Q: What surface does this nanobody cover on its target, the fimbrial outer membrane usher protein of the Klebsiella/Raoultella group?

The target sequence: MQNNVTIMARQANSQPLPFAASIFDPSGKEIGVVGQGSMMFISDASVQHATVKWSGGQCTVELGKAKSKERVCR

The starting nanobody: EVQLVESGGGLVQPGGSLRLSCAASGYTVGDFRNGWYRQAPGKGREFVAAILRRGTTAYADSVKGRFTISRDNSKNTVYLQMNSLRAEDTAVYYCAATNPSDSNRVYWGQGTQVTVSS

Structure prediction before any mutation:
């Protein structure tokens, strides 16, 4: 059974995360991809932070225990 | 120069199966994130499945348990095995690849049509 999770987050300026952007854990290991609707498809749900990277920048999302609908990628 | 060529699409009845292939050139499939995306008429392109450089996978919730992404490094090819197909799986399926060390570029194939209909 796959251990991947889906998490929604938006940039601090309310823009969606770029489609197909790469997602990394704190050690720099790739753990997922951004899909439609600003959704993050992540293969490792155990991490506390994830960094989303694209050609125009990057931001970090907190993945803590509480599942907030107000996740922001800063 | 990176090129991706999809094949294996077609017309299939509900409950049927298809295997899509994505023949890659200009890079080694094991070095990139490879994935499948789809676009149904009147909808935006959506994520289906990805296989990461280290071999772990991620799937959209709508396809988990029915679709399996895999790769064969000796043939430089990525596959999508689609089982238990439903009418809502009807779409153009695109292969995509990204170098995770250079996340500013996504390479896309031309797409292959999958139609699930009685």
């Amino acid at each position: 059974m796959q251990n991947n999770v889906t998490i929604m987050a938006r940039q601090a300026n309310s823009q969606p995360l770029p489609f197909a952007a790469s997602i990394f854990d704190p050690s720099g290991k790739e753990i997922g991809v951004v899909g439609q609707g600003s959704m993050m498809f992540i293969s490792d749900a155990s991490v506390q932070h994830a960094t989303v990277k694209w050609s125009g920048g990057q931001c970090t999302v907190e993945l803590g225990k509480a599942k907030s609908k107000e996740r922001v990628c800063r | 120069e990176v090129q991706l060529v999809e094949s294996g699409g077609g017309l299939v009845q509900p409950g049927g199966s298809l295997r899509l292939s994505c023949a890659a050139s200009g890079y080694t499939v094991g070095d990139f994130r490879n994935g499948w995306y789809r676009q149904a008429p009147g909808k935006g392109r959506e994520f289906v499945a990805a296989i990461l450089r280290r071999g772990t996978t991620a799937y959209a919730d709508s396809v988990k348990g029915r679709f399996t992404i895999s790769r064969d490094n000796s043939k430089n090819t990525v596959y999508l095995q689609m089982n238990s197909l439903r009418a809502e799986d009807t779409a153009v399926y695109y292969c995509a690849a990204t170098n995770p060390s250079d996340s500013n570029r996504v390479y896309w194939g031309q797409g292959t049509q999958v139609t699930v209909s009685s």

A: It covers a face of strands and adjoining loops. Its framework lies against target F19, V33, Q36 and F41, while its CDR loops reach target N4, F24 and the stretch from K29 to I31. Numbering is sequential along each chain, with no antibody scheme. All structures and binding outcomes here are computed predictions, not laboratory measurements.

Q: Substitutions always name binder residues. A58, in CDR2, rests against target N4. A58->L: keep or toss, binding-wise?

A: Keep; predicted binding improves greatly, making this mutant the running best. Leucine retains target N4 and adds G32, I42 and S43. It probably fills space that alanine leaves empty.

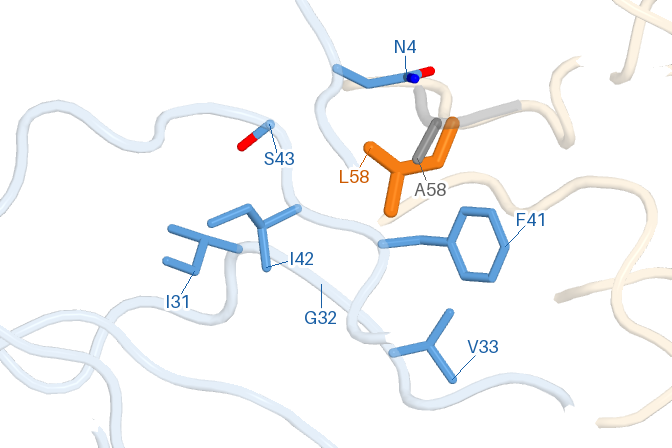
A58->L near target N4, G32, I42 and S43, with the old side chain gray, the new one orange and target residues blue. Dashes in these pictures mark polar contacts in a single prediction; only those that persist from model to model count as bonds in the text.

Q: L52, also in CDR2, lies against target E30 and I31. Does L52->Y leave binding unchanged?

A: No, predicted binding drops sharply. Tyrosine keeps both contacts and hydrogen-bonds to the target backbone at I31 and G32, but binder L58 loses target G32 and I42 while gaining F41. Accommodating the hydroxyl may disturb the neighboring packing.

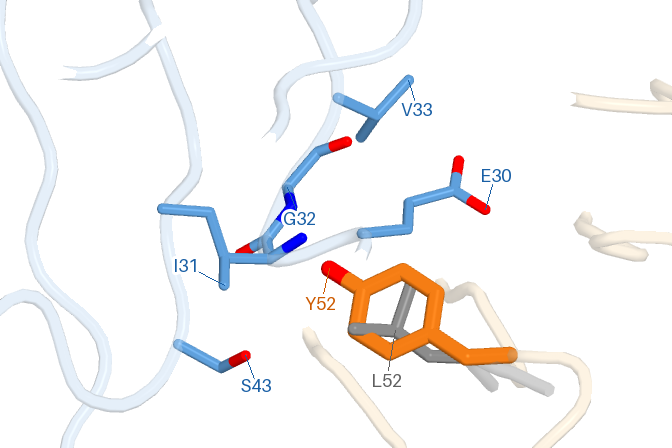
L52->Y beside target E30, I31 and G32.

Q: R33, in CDR1, forms a salt bridge with target E30, touches V33, and hydrogen-bonds to S22 and the A20 backbone. Indicate whether R33->Q raises, lowers, or preserves binding.

A: It preserves it, as modelled. Glutamine keeps only target V33, but binder R53 now forms a salt bridge and a backbone hydrogen bond with target E30, which may compensate. L58 remains the only substitution carried forward.

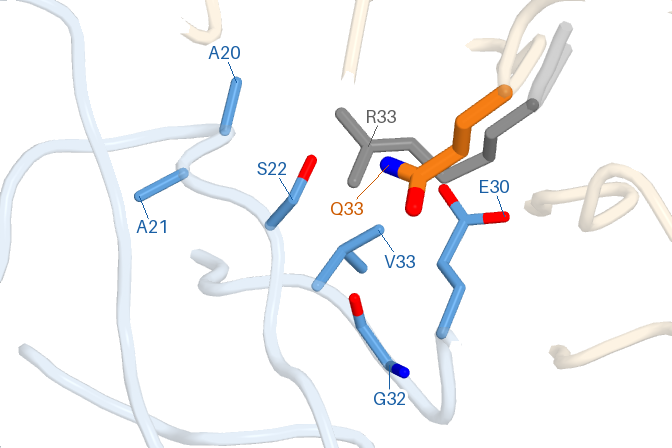
R33->Q near target A20, S22, E30 and V33.

Q: R33 has that polar network, L58 sits against target N4, G32, I42 and S43, and T98 in CDR3 grazes target S22. Rate R33->V + L58->R + T98->Y as positive, negative, or null for affinity.

A: Strongly negative, by prediction. No reliable bound arrangement emerges, so there are no new contacts to read. A charged arginine may suit leucine's site poorly, but the three effects cannot be separated.

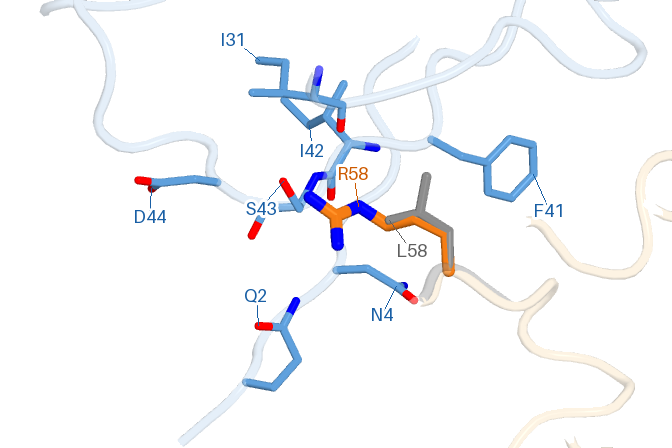
L58->R near target N4, F41, I42 and S43, with the mutant laid onto the earlier design's pose.

Q: N104, in CDR3, touches target S55. N104->F: keep or toss?

A: Keep; computed binding improves, and F104 joins L58 in the running best. The ring settles against target F24, K53 and W54. Two aromatic residues and a lysine's long carbon chain plausibly favor a nonpolar partner over a small amide.

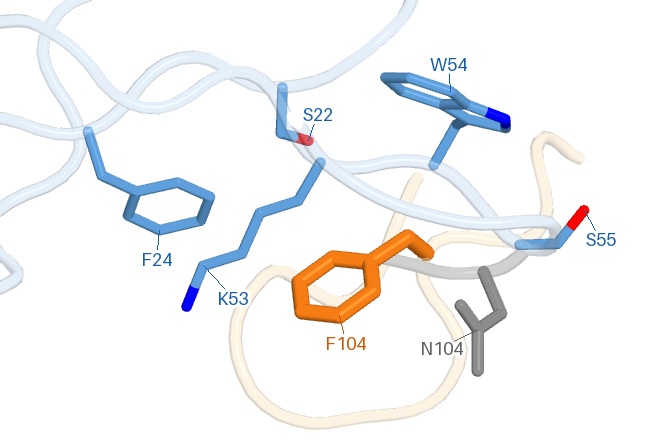
N104->F among target F24, K53, W54 and S55.

Q: R33 still engages target A20, S22, E30 and V33. Does R33->Y leave binding unchanged?

A: No, predicted binding falls a long way. Tyrosine lies against target F24 and E30, and binder P100 loses both of them. Since glutamine gives up the same polar bonds harmlessly, the likelier problem is a rigid ring crowding CDR3.

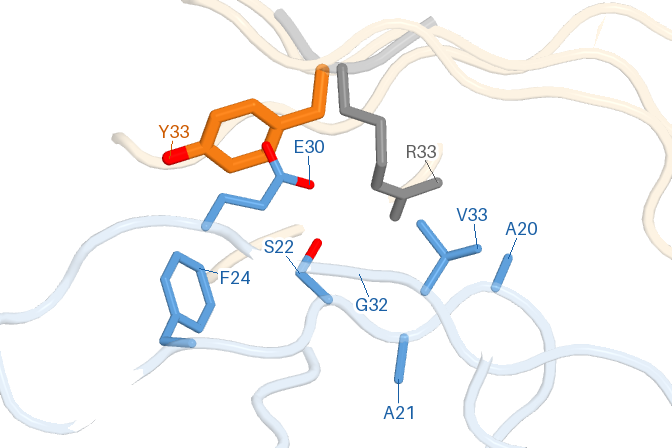
R33->Y near target S22, F24, E30 and V33.

Q: In CDR2, A50 grazes target V33 and L52 contacts E30 and I31. In CDR3, S103 brushes target W54 and S55. Indicate whether A50->M + L52->R + S103->Y raises, lowers, or preserves binding.

A: It lowers it greatly, in the prediction. Methionine only skims target I31 to V33, and tyrosine reaches target F24 and K53. Arginine hydrogen-bonds to the target E30 backbone but brings its positive charge close to target K29. Repulsion may contribute, though no single substitution can be blamed.

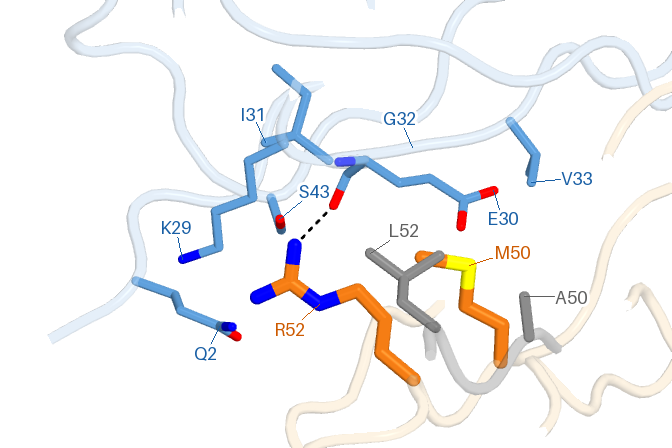
L52->R and A50->M near target K29, E30, I31 and V33.

Q: R33 pairs with target E30, L58 nestles by target I42 and its neighbors, and P100 in CDR3 touches target F24 and E30. Rate R33->S + L58->N + P100->V for affinity.

A: Null, most likely, so the running best stands. Serine hydrogen-bonds to target E30, asparagine to the target I31 backbone, and valine touches target E30. Binder A50 also gains target V33. These contacts may offset the loss of leucine's packing, so leucine is apparently not the only workable residue at 58.

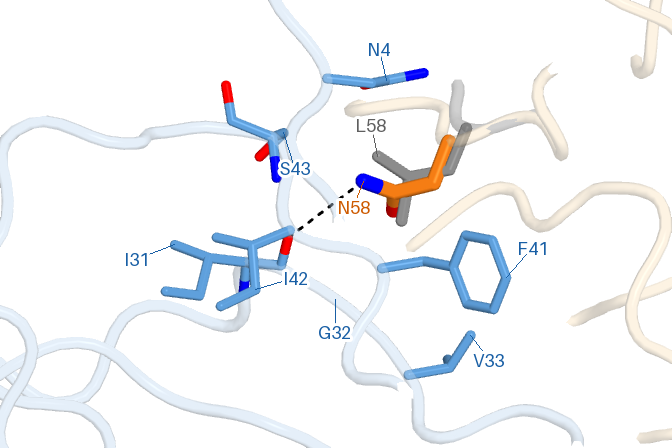
L58->N near target N4, I31, G32 and I42.

Q: L52 covers target E30 and I31, and L58 spans target N4, G32, I42 and S43. Their CDR2 neighbor Y59 starts out against target Q2, with a backbone hydrogen bond to N4. L52->R + L58->I + Y59->F: keep or toss?

A: Toss; modelled binding is far worse. The nanobody shifts, none of the three new residues holds a consistent target contact, and binder R33 loses its hydrogen bonds to target A20 and S22. Two of the substitutions look conservative, but the contacts do not reveal what drives the shift.

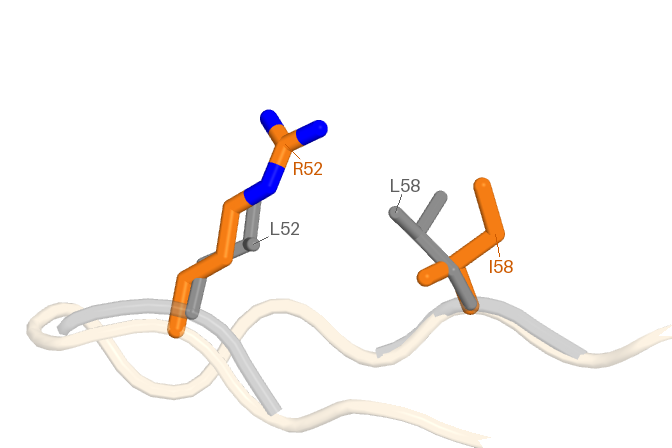
L58->I and L52->R, with the old binder laid onto the new pose and no target residue close enough to draw.

Q: V106, in CDR3, touches target A20. Does V106->T leave binding unchanged?

A: Yes, about unchanged by prediction, and valine stays. Threonine still touches target A20, although binder Y37 loses that contact. Its similar branched shape probably serves equally well.

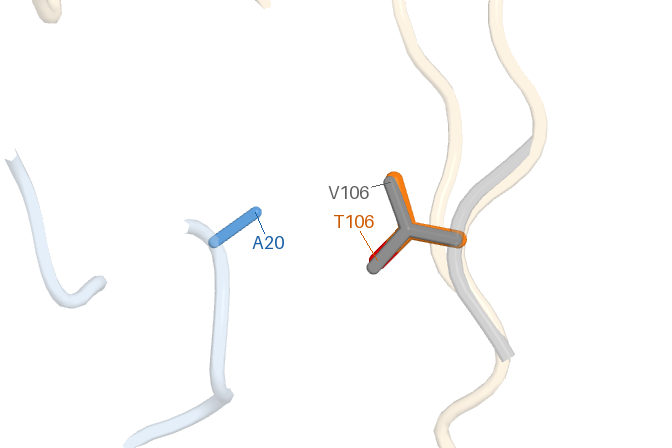
V106->T beside target A20.

Q: L52 still rests on target E30 and I31. Indicate whether L52->A raises, lowers, or preserves binding.

A: It lowers predicted binding. Alanine loses target I31 and hardly reaches E30, and binder P100 also loses target E30. A methyl group seems too short to cover this stretch.

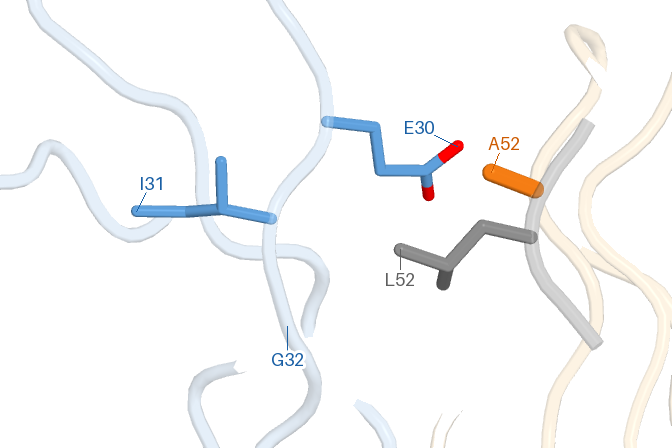
L52->A near target E30, I31 and G32.

Q: P100 sits against target F24 and E30. Rate P100->Y for affinity.

A: Negative, most likely. Tyrosine touches and hydrogen-bonds to target E30 but gives up F24. Binder Y37 also loses target A20, and binder R54 loses target K29. The long side chain may fit poorly enough to outweigh its new bond.

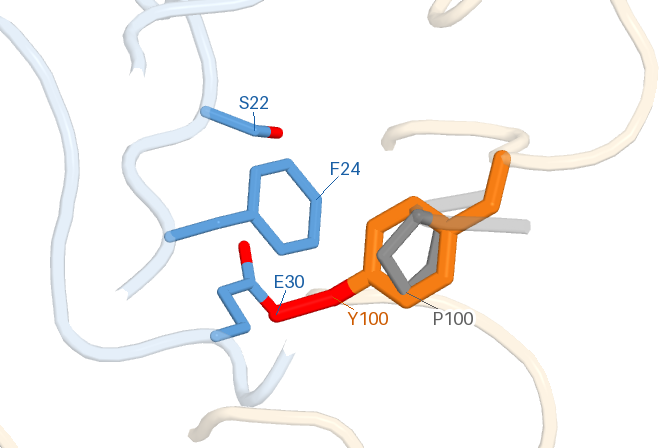
P100->Y near target S22, F24 and E30.

Q: R33 engages target A20, S22, E30 and V33, T56 in CDR2 brushes target S43, and P100 contacts target F24 and E30. R33->G + T56->D + P100->V: keep or toss?

A: Keep; predicted binding improves, and all three enter the running best. Glycine scarcely touches target E30, valine holds target F24 and E30, and aspartate contacts target Q2 and S43, hydrogen-bonding to the latter. Binder A50 gains target V33, L52 gains target G32, and R53 makes a backbone hydrogen bond with target E30. Removing arginine may let CDR2 settle closer while aspartate anchors it, but the credit belongs to the trio.

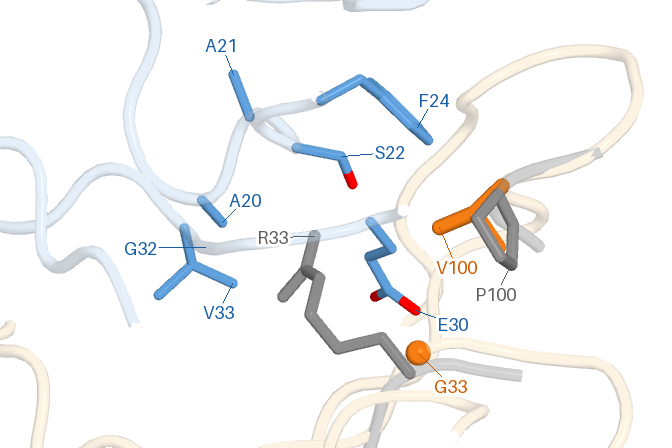
R33->G and P100->V near target A20, S22, F24 and E30.

Q: L52 now covers target E30, I31 and G32. Does L52->F leave binding unchanged?

A: Yes, essentially unchanged as computed, so leucine stays. Phenylalanine covers the same three residues. Binder D56 trades its target Q2 contact and S43 hydrogen bond for a salt bridge with target K29. A ring evidently can fit, hinting that tyrosine's trouble is its hydroxyl, although the surrounding binder residues also differ between those mutants.

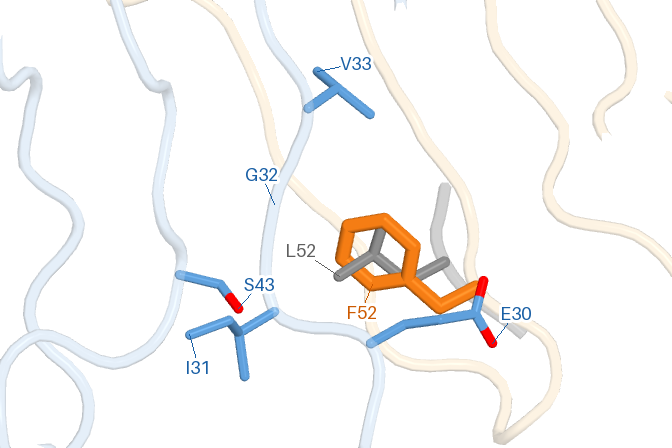
L52->F beside target E30, I31 and G32.

Q: L52 has those same three contacts, Y59 now just grazes target F41, and S103 brushes target W54 and S55. Indicate whether L52->D + Y59->L + S103->G raises, lowers, or preserves binding.

A: It lowers it severely, according to the prediction, which finds no dependable pose. Aspartate would replace nonpolar packing with a negative charge near target E30. That is a plausible cause, but the other two substitutions may share the blame.

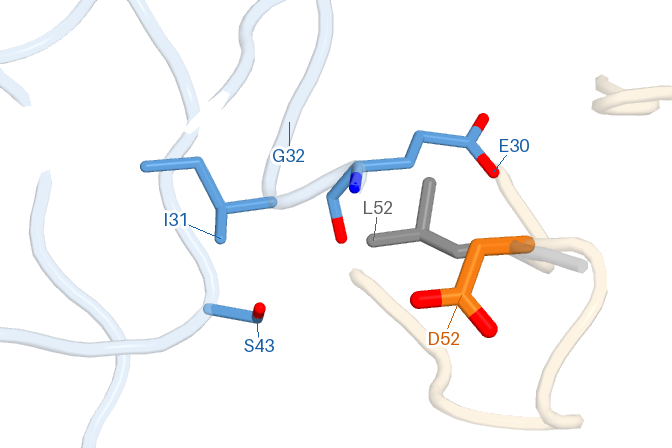
L52->D near target E30, I31 and G32, with the mutant laid onto the earlier design's pose.

Q: V100 contacts target F24 and E30. Rate V100->H for affinity.

A: Null, most likely, and valine stays. Histidine keeps both contacts and adds packing and a hydrogen bond with target S22, while binder L52 loses target G32. The changes may cancel. Unlike tyrosine here, this smaller ring keeps hold of target F24.

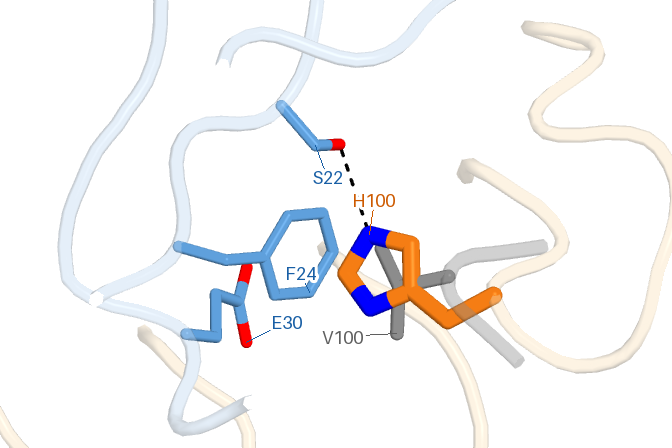
V100->H near target S22, F24 and E30.

Q: Which design is best overall?

A: The one carrying R33->G + T56->D + A58->L + P100->V + N104->F. Its predicted binding is far better than the starting nanobody's, and its interface is modelled with confidence.

Its sequence: EVQLVESGGGLVQPGGSLRLSCAASGYTVGDFGNGWYRQAPGKGREFVAAILRRGDTLYADSVKGRFTISRDNSKNTVYLQMNSLRAEDTAVYYCAATNVSDSFRVYWGQGTQVTVSS

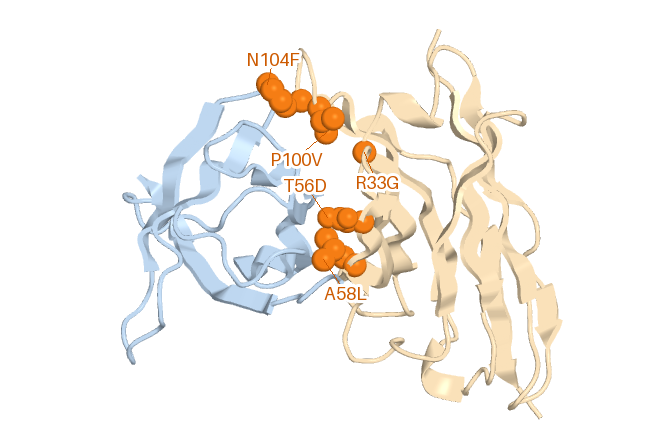
The whole final complex, with the target pale blue, the binder pale orange and side chains that differ from the start as orange spheres.

Q: What does this target want from a binder?

A: The predictions favor nonpolar packing at three binder positions: leucine at 58 against target N4, G32 and F41 to S43; phenylalanine at 104 against target F24, K53 and W54; and leucine or phenylalanine at 52 over target E30 to G32. Binder Y37, R45, F47 and W108, never varied, cover target F19, A20, V33 and F41.

Around that core, they favor a modest side chain at binder 100 that reaches target F24, and valine or threonine at 106. Position 33 can do without arginine, with binder R53 pairing with target E30 instead. Binder D56 adds a hydrogen bond to target S43, though its benefit appears only alongside G33 and V100.

They disfavor tyrosine at 33, 52 or 100, and alanine at 52. Charged residues at 52 and arginine at 58 are suspect, but occur only in combinations. An extra hydrogen bond is no reason to expect tighter binding when it costs neighboring packing.